The target is a Trp-rich protein of the TIGR02450 family, from Ferrimonas. Its binding site is a patch of beta strands and neighboring loops, which a 93-residue minibinder covers mainly with its second and third helices. Every structure and outcome here comes from computation, and no affinity is measured.

Target sequence, possibly one domain of the protein: MNVFSSKDLLLSKWTSNAHFHDETHFVVTGTLTDSQGEVTKVVLQGVHNGREFELARESLEDSDLWRMGWR

Starting binder: GDREHRRRARRTFRAFLRLARRVIERERGNPRFARIARRRATLYARVFRKTIRDPRLPGREVLDEVEFLKDHLRKLGERLAAAPPDQPPDDDD

Structure prediction before any mutation:
């Protein structure tokens, strides 16, 4: 289980263990919040291919799928 | 040591900035390619600065990450230089 604060998400570095969207290394370039101000989604951008997509914040907690940093 | 790795990372950042200017300028005649180069260089520079400024990271890790980003910018420049003018690589948005 990855542990992180939502305030540290922007520009955080991530590695997908499953070649998510034909990319291995990502940066969080945005966050989306609910009406209570809680971060519910992140925008990930692939370092190599430059593609962006949304991901539920809690998906990053799954250490089987995601590692913090560029590994 | 750690101080040496961080000094090298700062030198790599300066080299990265010079590379970014060259890549963007090379594409000045193709607005879509120039936009891709500028956007990618801007993203990498933001991450570069955050990485270098984070005192909690080991210096070797800082150096490895900044070299990683510079290498990716160089490779993007090569892809842009090789691509047909109407077929931008990777980032079409």
């Amino acid at each position: 289980m990855n542990v992180f604060s939502s305030k540290d998400l922007l520009l955080s570095k991530w590695t997908s263990n499953a070649h998510f969207h034909d990319e291995t290394h990502f940066v969080v370039t945005g966050t989306l919040t609910d009406s209570q101000g809680e971060v519910t989604k992140v925008v990930l951008q692939g370092v190599h291919n430059g593609r962006e997509f949304e991901l539920a914040r809690e998906s990053l907690e799954d250490s089987d799928l995601w590692r913090m940093g560029w590994r | 040591g750690d101080r040496e790795h961080r000094r090298r990372a700062r030198r790599t950042f300066r080299a990265f900035l010079r590379l970014a200017r060259r890549v963007i300028e090379r594409e000045r005649g193709n607005p879509r390619f120039a936009r891709i180069a500028r956007r990618r260089a801007t993203l990498y520079a933001r991450v570069f600065r955050k990485t270098i400024r984070d005192p909690r990271l080991p210096g070797r890790e800082v150096l490895d990450e900044v070299e990683f980003l510079k290498d990716h910018l160089r490779k993007l420049g090569e892809r842009l230089a090789a691509a047909p003018p109407d077929q931008p690589p990777d980032d079409d948005d």

On the target, the strands carry L11, K13, H25, V27, T29 and Q45, while loops supply V47, H48, N49 and W70. Both chains have a valine numbered 47, so watch whose is meant. Each variant makes two swaps in the parent, the best binder so far, which at first is the starting design.

With L43I and R79G, the design is expected to be a far weaker binder. In the parent, L43 on helix 2 rests against target V27 and Q45, and R79 on helix 3 hydrogen-bonds to the backbone of target H48. Isoleucine branches closer to the backbone than leucine, and glycine has no side chain to make that bond. Either could matter, but the variant has no reliable bound structure to inspect.

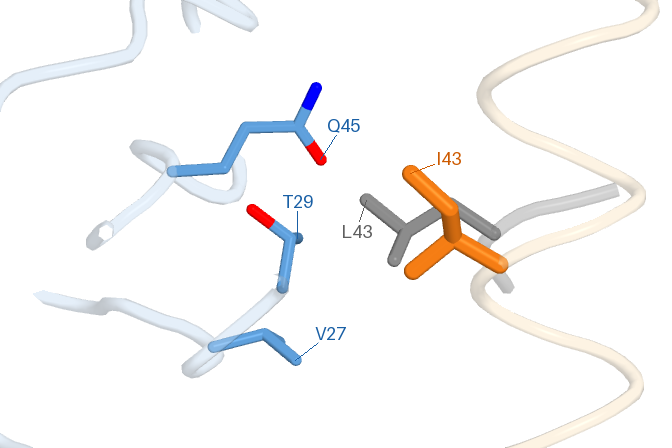
L43I beside target V27, T29 and Q45, with the old side chain in gray, the new one in orange and target residues in blue. Throughout, dashed lines are the polar contacts of just the one model drawn; the discussion ignores those that don't recur across predictions.

Combining R40H with V47L also sharply lowers predicted binding. On the parent's helix 2, R40 hydrogen-bonds to the backbone of target H48, and V47 nestles among target K13, V27 and W70. The variant cannot be placed with confidence, but histidine may fall short of that bond, and leucine may suit the space less well.

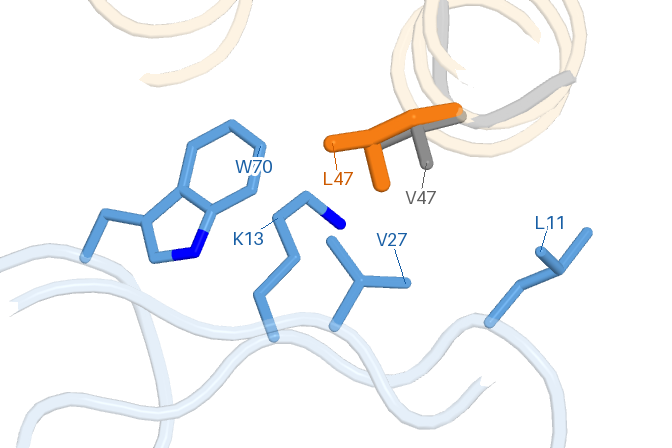
Binder V47L, overlaid on the parent's pose, with target L11, K13, V27 and W70.

K50Y and L69I are expected to give a much weaker binder. The parent's K50, on helix 2, lies along target L11 and hydrogen-bonds to the backbone of target L10, while its L69, on helix 3, touches target W70. A rigid ring may struggle to copy lysine's flexible reach, though the variant's placement is too uncertain to say.

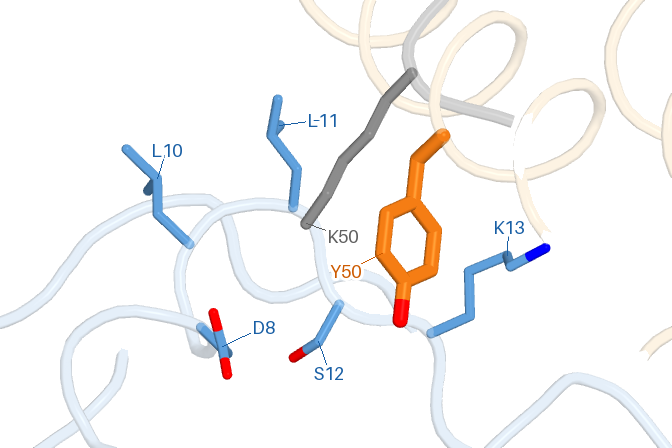
K50Y with target D8, L10, L11, S12 and K13.

For Y44F with K70A, predicted binding falls steeply. The parent's Y44, on helix 2, leans on target V47 and hydrogen-bonds to its backbone. Phenylalanine keeps the ring but lacks the hydroxyl for that bond. Binder K70, on helix 3, has no lasting target contact, but with no trustworthy pose for the variant, an indirect effect remains possible.

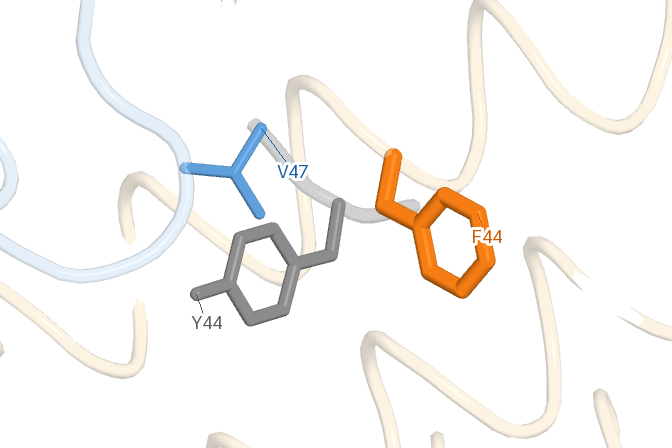
Y44F, overlaid on the parent's pose, next to target V47.

The variant carrying K50F and D90S is expected to bind far more weakly. Phenylalanine cannot make lysine's hydrogen bond to target L10, and serine shortens a binder loop residue that sits against target N49. No convincing complex emerges to tell these effects apart.

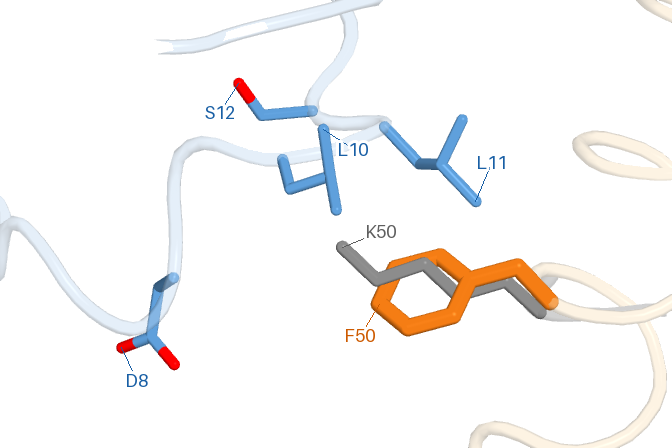
K50F with target D8, L10, L11 and S12.

From L43M and R46P comes another design predicted to be a much weaker binder. The parent's R46 lies against target L11, one turn along helix 2 from L43. Proline lacks the backbone NH that a helix uses to hold its shape, so it could disturb both positions. Without a dependable pose, methionine cannot be cleared either.

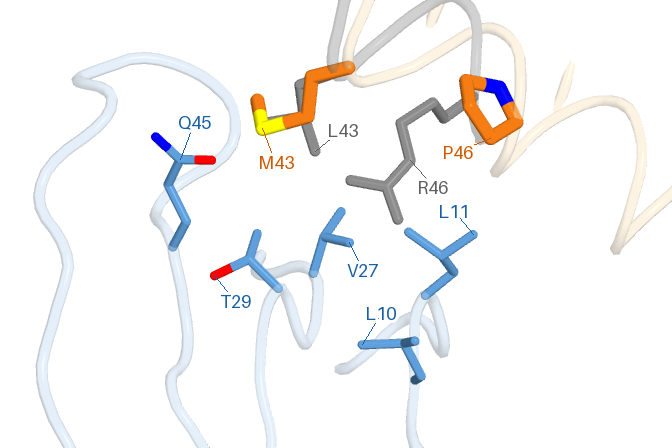
L43M and R46P with target L10, L11, V27, T29 and Q45.

R40M plus F68Y brings a large drop in expected binding. Methionine cannot supply arginine's hydrogen bond to target H48. On helix 3, the parent's F68 sits against target H25 and W70, where an added hydroxyl would need room and a polar partner. How the variant docks is unclear.

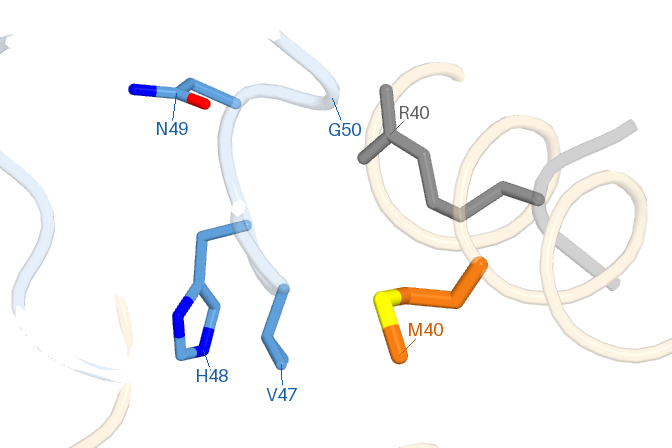
R40M with target V47, H48, N49 and G50.

Swapping in F68L and D90Y is expected to make a far weaker binder. Leucine offers no flat ring to target H25 and W70, and tyrosine puts a bulky neutral group where aspartate meets target N49. Both are plausible costs, although the modelled complex is too doubtful to confirm either.

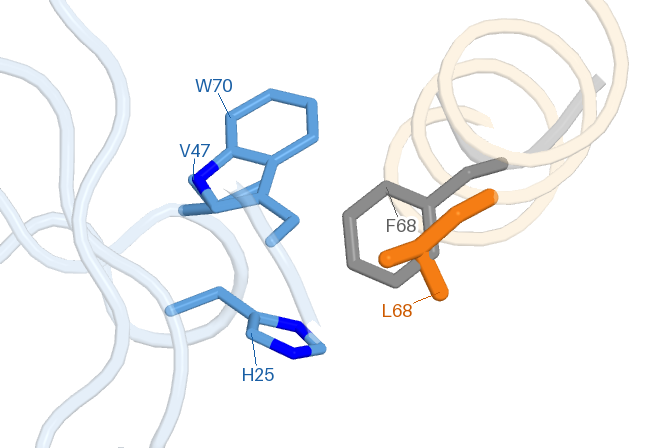
F68L with target H25, V47 and W70.

L43H and F68V likewise leave predicted binding much weaker. Histidine brings a polar ring to the leucine's place by target V27 and Q45, and valine may be too short to span target H25 and W70. This reasoning rests on the parent, since the variant finds no clear position.

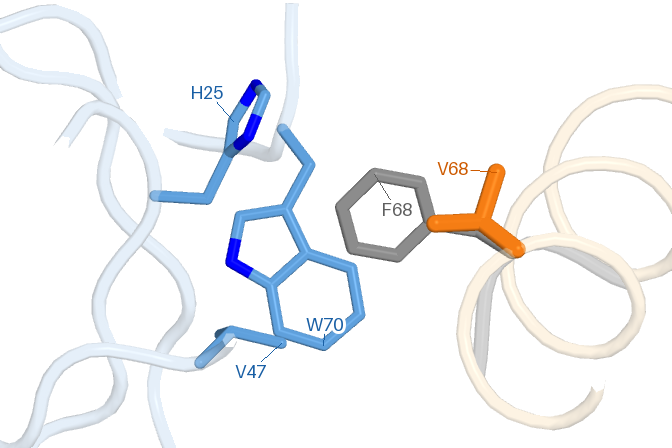
F68V, overlaid on the parent's pose, with target H25, V47 and W70.

With H72A and D91G, the design is expected to be a stronger binder. H72 on the parent's helix 3 presses against target V47 and H48, which alanine only grazes. In the binder's loop, D91 has no regular partner, whereas glycine brushes target N49, G50 and R51.

Other contacts shift too. Binder F68 gains target H48, binder L43 gains target T29, and binder D90 trades its contact with target N49 for a salt bridge to target R51. Perhaps alanine leaves room for the interface to settle while glycine lets the loop turn, but their shares cannot be separated. This variant becomes the parent.

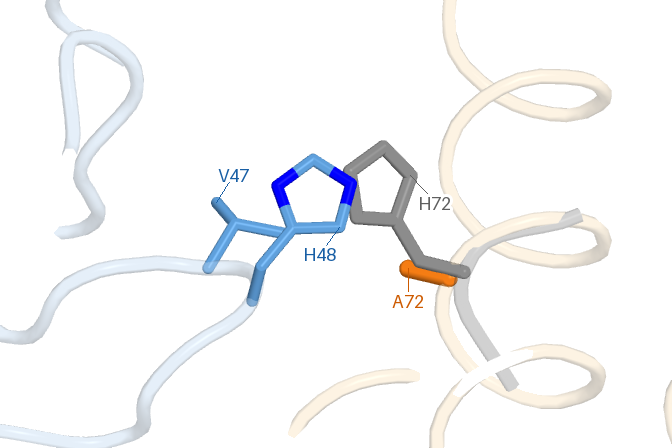
H72A with target V47 and H48.

On that background, L43E and L69P are expected to produce a far weaker binder. Glutamate introduces a charge where leucine meets target T29, and proline both replaces a contact with target W70 and risks bending helix 3. No credible bound arrangement is available to check either idea.

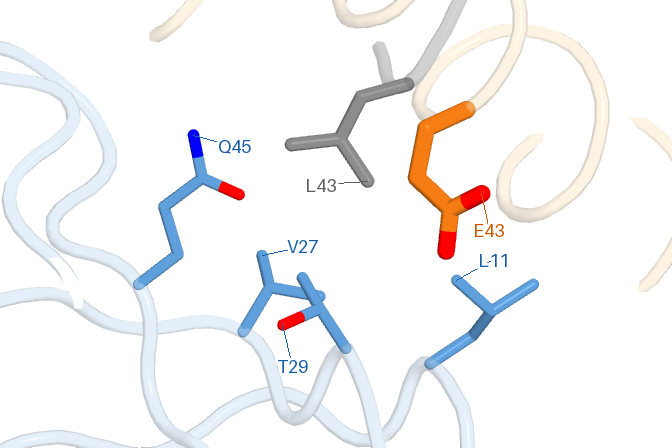
L43E, overlaid on the parent's pose, with target L11, V27, T29 and Q45.

Pairing L43N with R56H weakens predicted binding. Asparagine only skims target L11, T29 and Q45, suggesting that a small polar group fills this spot poorly. In a binder loop, histidine loses arginine's faint touch on target D8. Binder R40 also loses its hydrogen bond to target H48. Two gains apparently fail to compensate: a salt bridge from binder R39 to target E52, and contact between binder V47 and target L11.

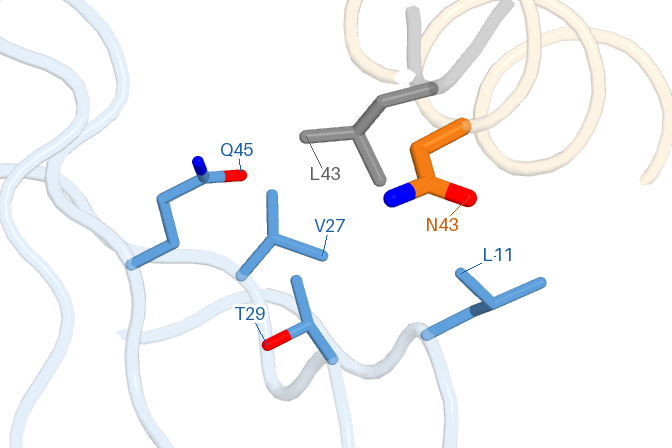
L43N with target L11, V27, T29 and Q45.

L43T together with Y44F is expected to yield a much weaker binder. Threonine offers less hydrophobic surface near target T29, and phenylalanine again removes the hydroxyl that bonds to the backbone of target V47. The pose is unresolved, but a second poor result with Y44F is consistent with that bond mattering.

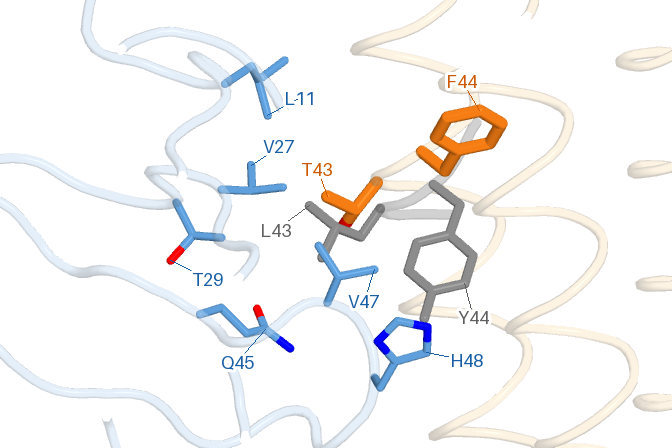
L43T and Y44F, overlaid on the parent's pose, with target L11, V27, T29, Q45, V47 and H48.

After F68W and K75T, predicted binding is far weaker. Tryptophan still meets target H25, H48 and W70 but loses target V47. Further along helix 3, threonine gives up lysine's slight contact with target H48. The larger ring may fit awkwardly, yet these modest changes do not explain so large a drop.

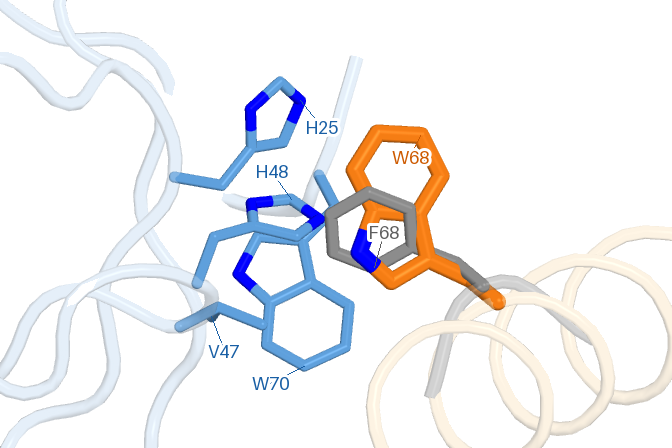
F68W with target H25, V47, H48 and W70.

The variant carrying E65D and K75G is expected to be a stronger binder. On helix 3, aspartate keeps glutamate's contacts with target K13 and W70, including the salt bridge to K13, while glycine drops the light touch on target H48. A shorter acid might hold the salt bridge with less loss of freedom, but the contacts show no clear cause. Both swaps pass into the new parent.

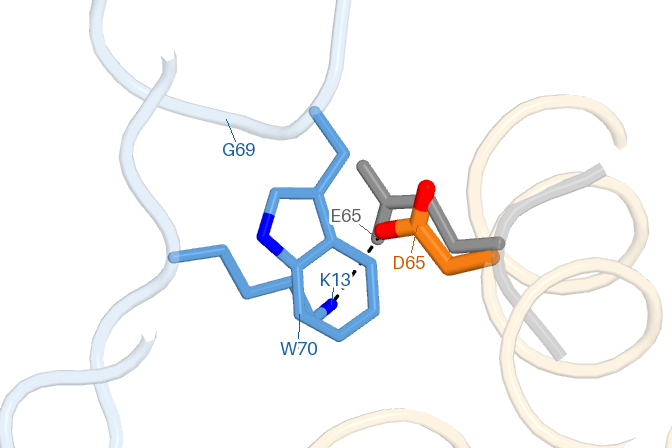
E65D with target K13, G69 and W70.

Binder swaps V47M and L57I leave expected binding about the same. Methionine retains valine's contacts with target K13 and V27 and also reaches target W70, while isoleucine in the loop loses a marginal contact with target K13. That lysine gains a salt bridge from binder E61 but loses its hydrogen bond with binder T51. The changes may cancel out, and the parent stays.

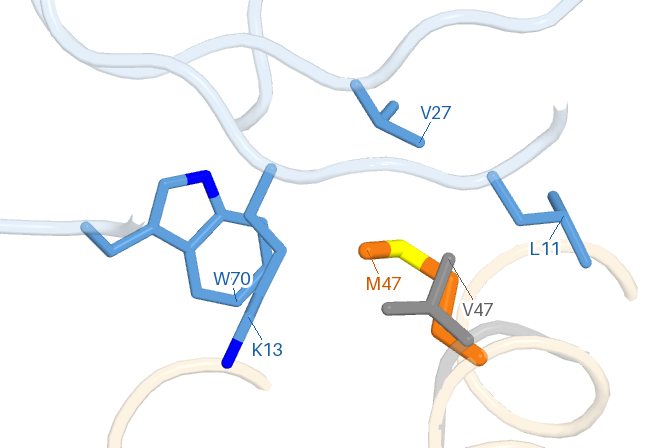
Binder V47M with target L11, K13, V27 and W70.

D65I and G91N are expected to give a far weaker binder. Isoleucine cannot form the parent's salt bridge with target K13. The parent's G91 makes a backbone-to-backbone hydrogen bond with target N49, in a loop shape that asparagine might alter. The missing charge is a reasonable suspect, though the variant cannot be reliably positioned.

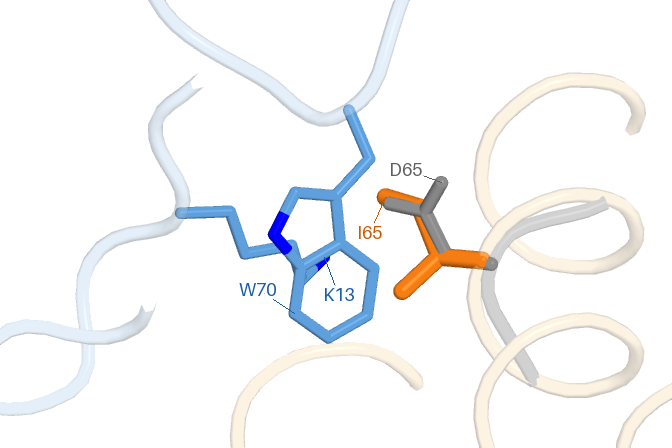
D65I, overlaid on the parent's pose, with target K13 and W70.

With R46L and R56K, predicted binding is essentially unchanged. Leucine lies against target L11 as arginine does, suggesting that this contact relies more on carbon surface than on charge. Lysine loses the glancing contact with target D8, while target R71 gains a contact with binder E61 and a salt bridge with binder D65. Neither swap is kept.

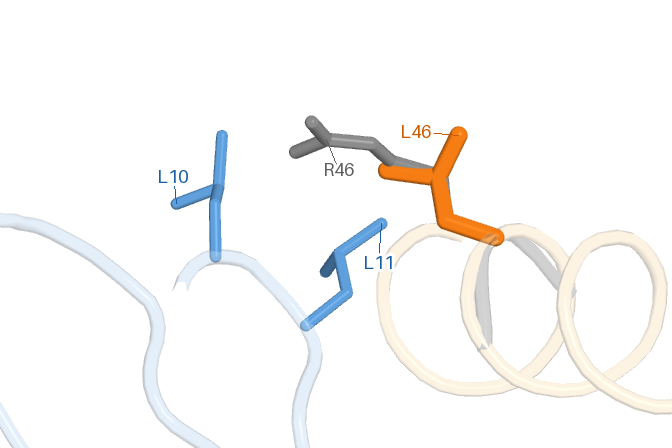
R46L with target L10 and L11.

F68M plus G91S is expected to bind about as well as the parent. Methionine holds target H25, H48 and W70, though not target V47, and serine loses the backbone bond to target N49. Binder A72 gains contact with target H48, while binder R40 loses its bond there and binder Y44 stops leaning on target V47. A flexible hydrophobic chain can apparently stand in for the ring in this setting, but the parent is retained.

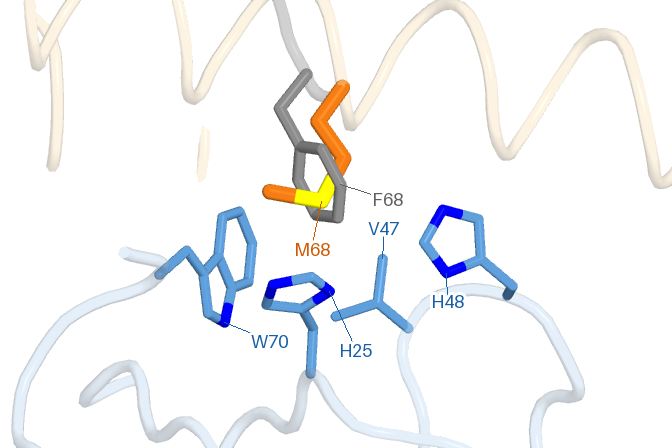
F68M with target H25, V47, H48 and W70.

The best design overall carries E65D, H72A, K75G and D91G. It is expected to be a far stronger binder than the start, and its interface is modelled with confidence.

Final binder: GDREHRRRARRTFRAFLRLARRVIERERGNPRFARIARRRATLYARVFRKTIRDPRLPGREVLDDVEFLKDALRGLGERLAAAPPDQPPDGDD

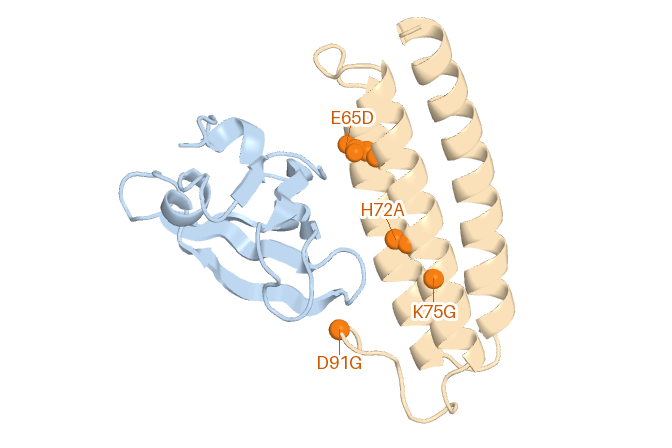
The final complex, with the target in pale blue, the binder in pale orange and side chains that differ from the start as orange spheres.

For this target, the predictions favor a hydrophobic center ringed by polar contacts. The center uses binder L43 against target T29, binder V47 against target K13 and V27, binder L69 against target W70, and binder F68 among target H25, V47, H48 and W70. Methionine appears tolerable at binder position 47 or 68, and either arginine or leucine at 46 can cover target L11.

Around that center, the favored design offers hydrogen bonds to the target's backbone: binder R40 and R79 to H48, Y44 to V47, K50 to L10, and the backbone of G91 to N49. Acids answer the target's positive charges, with binder D65 pairing with K13, E61 with R71, and D90 with R51. Binder T51 adds a hydrogen bond to target K13.

The predictions also favor small residues at binder positions 72, 75 and 91. They argue against proline in the contact helices, removing the hydrogen-bonding side chains or the acid at 65, and replacing leucine at 43. Variants with tyrosine, tryptophan, leucine or valine at 68 also fare poorly. Because every swap comes with a partner, these preferences are firmer for the pairs than for any single position.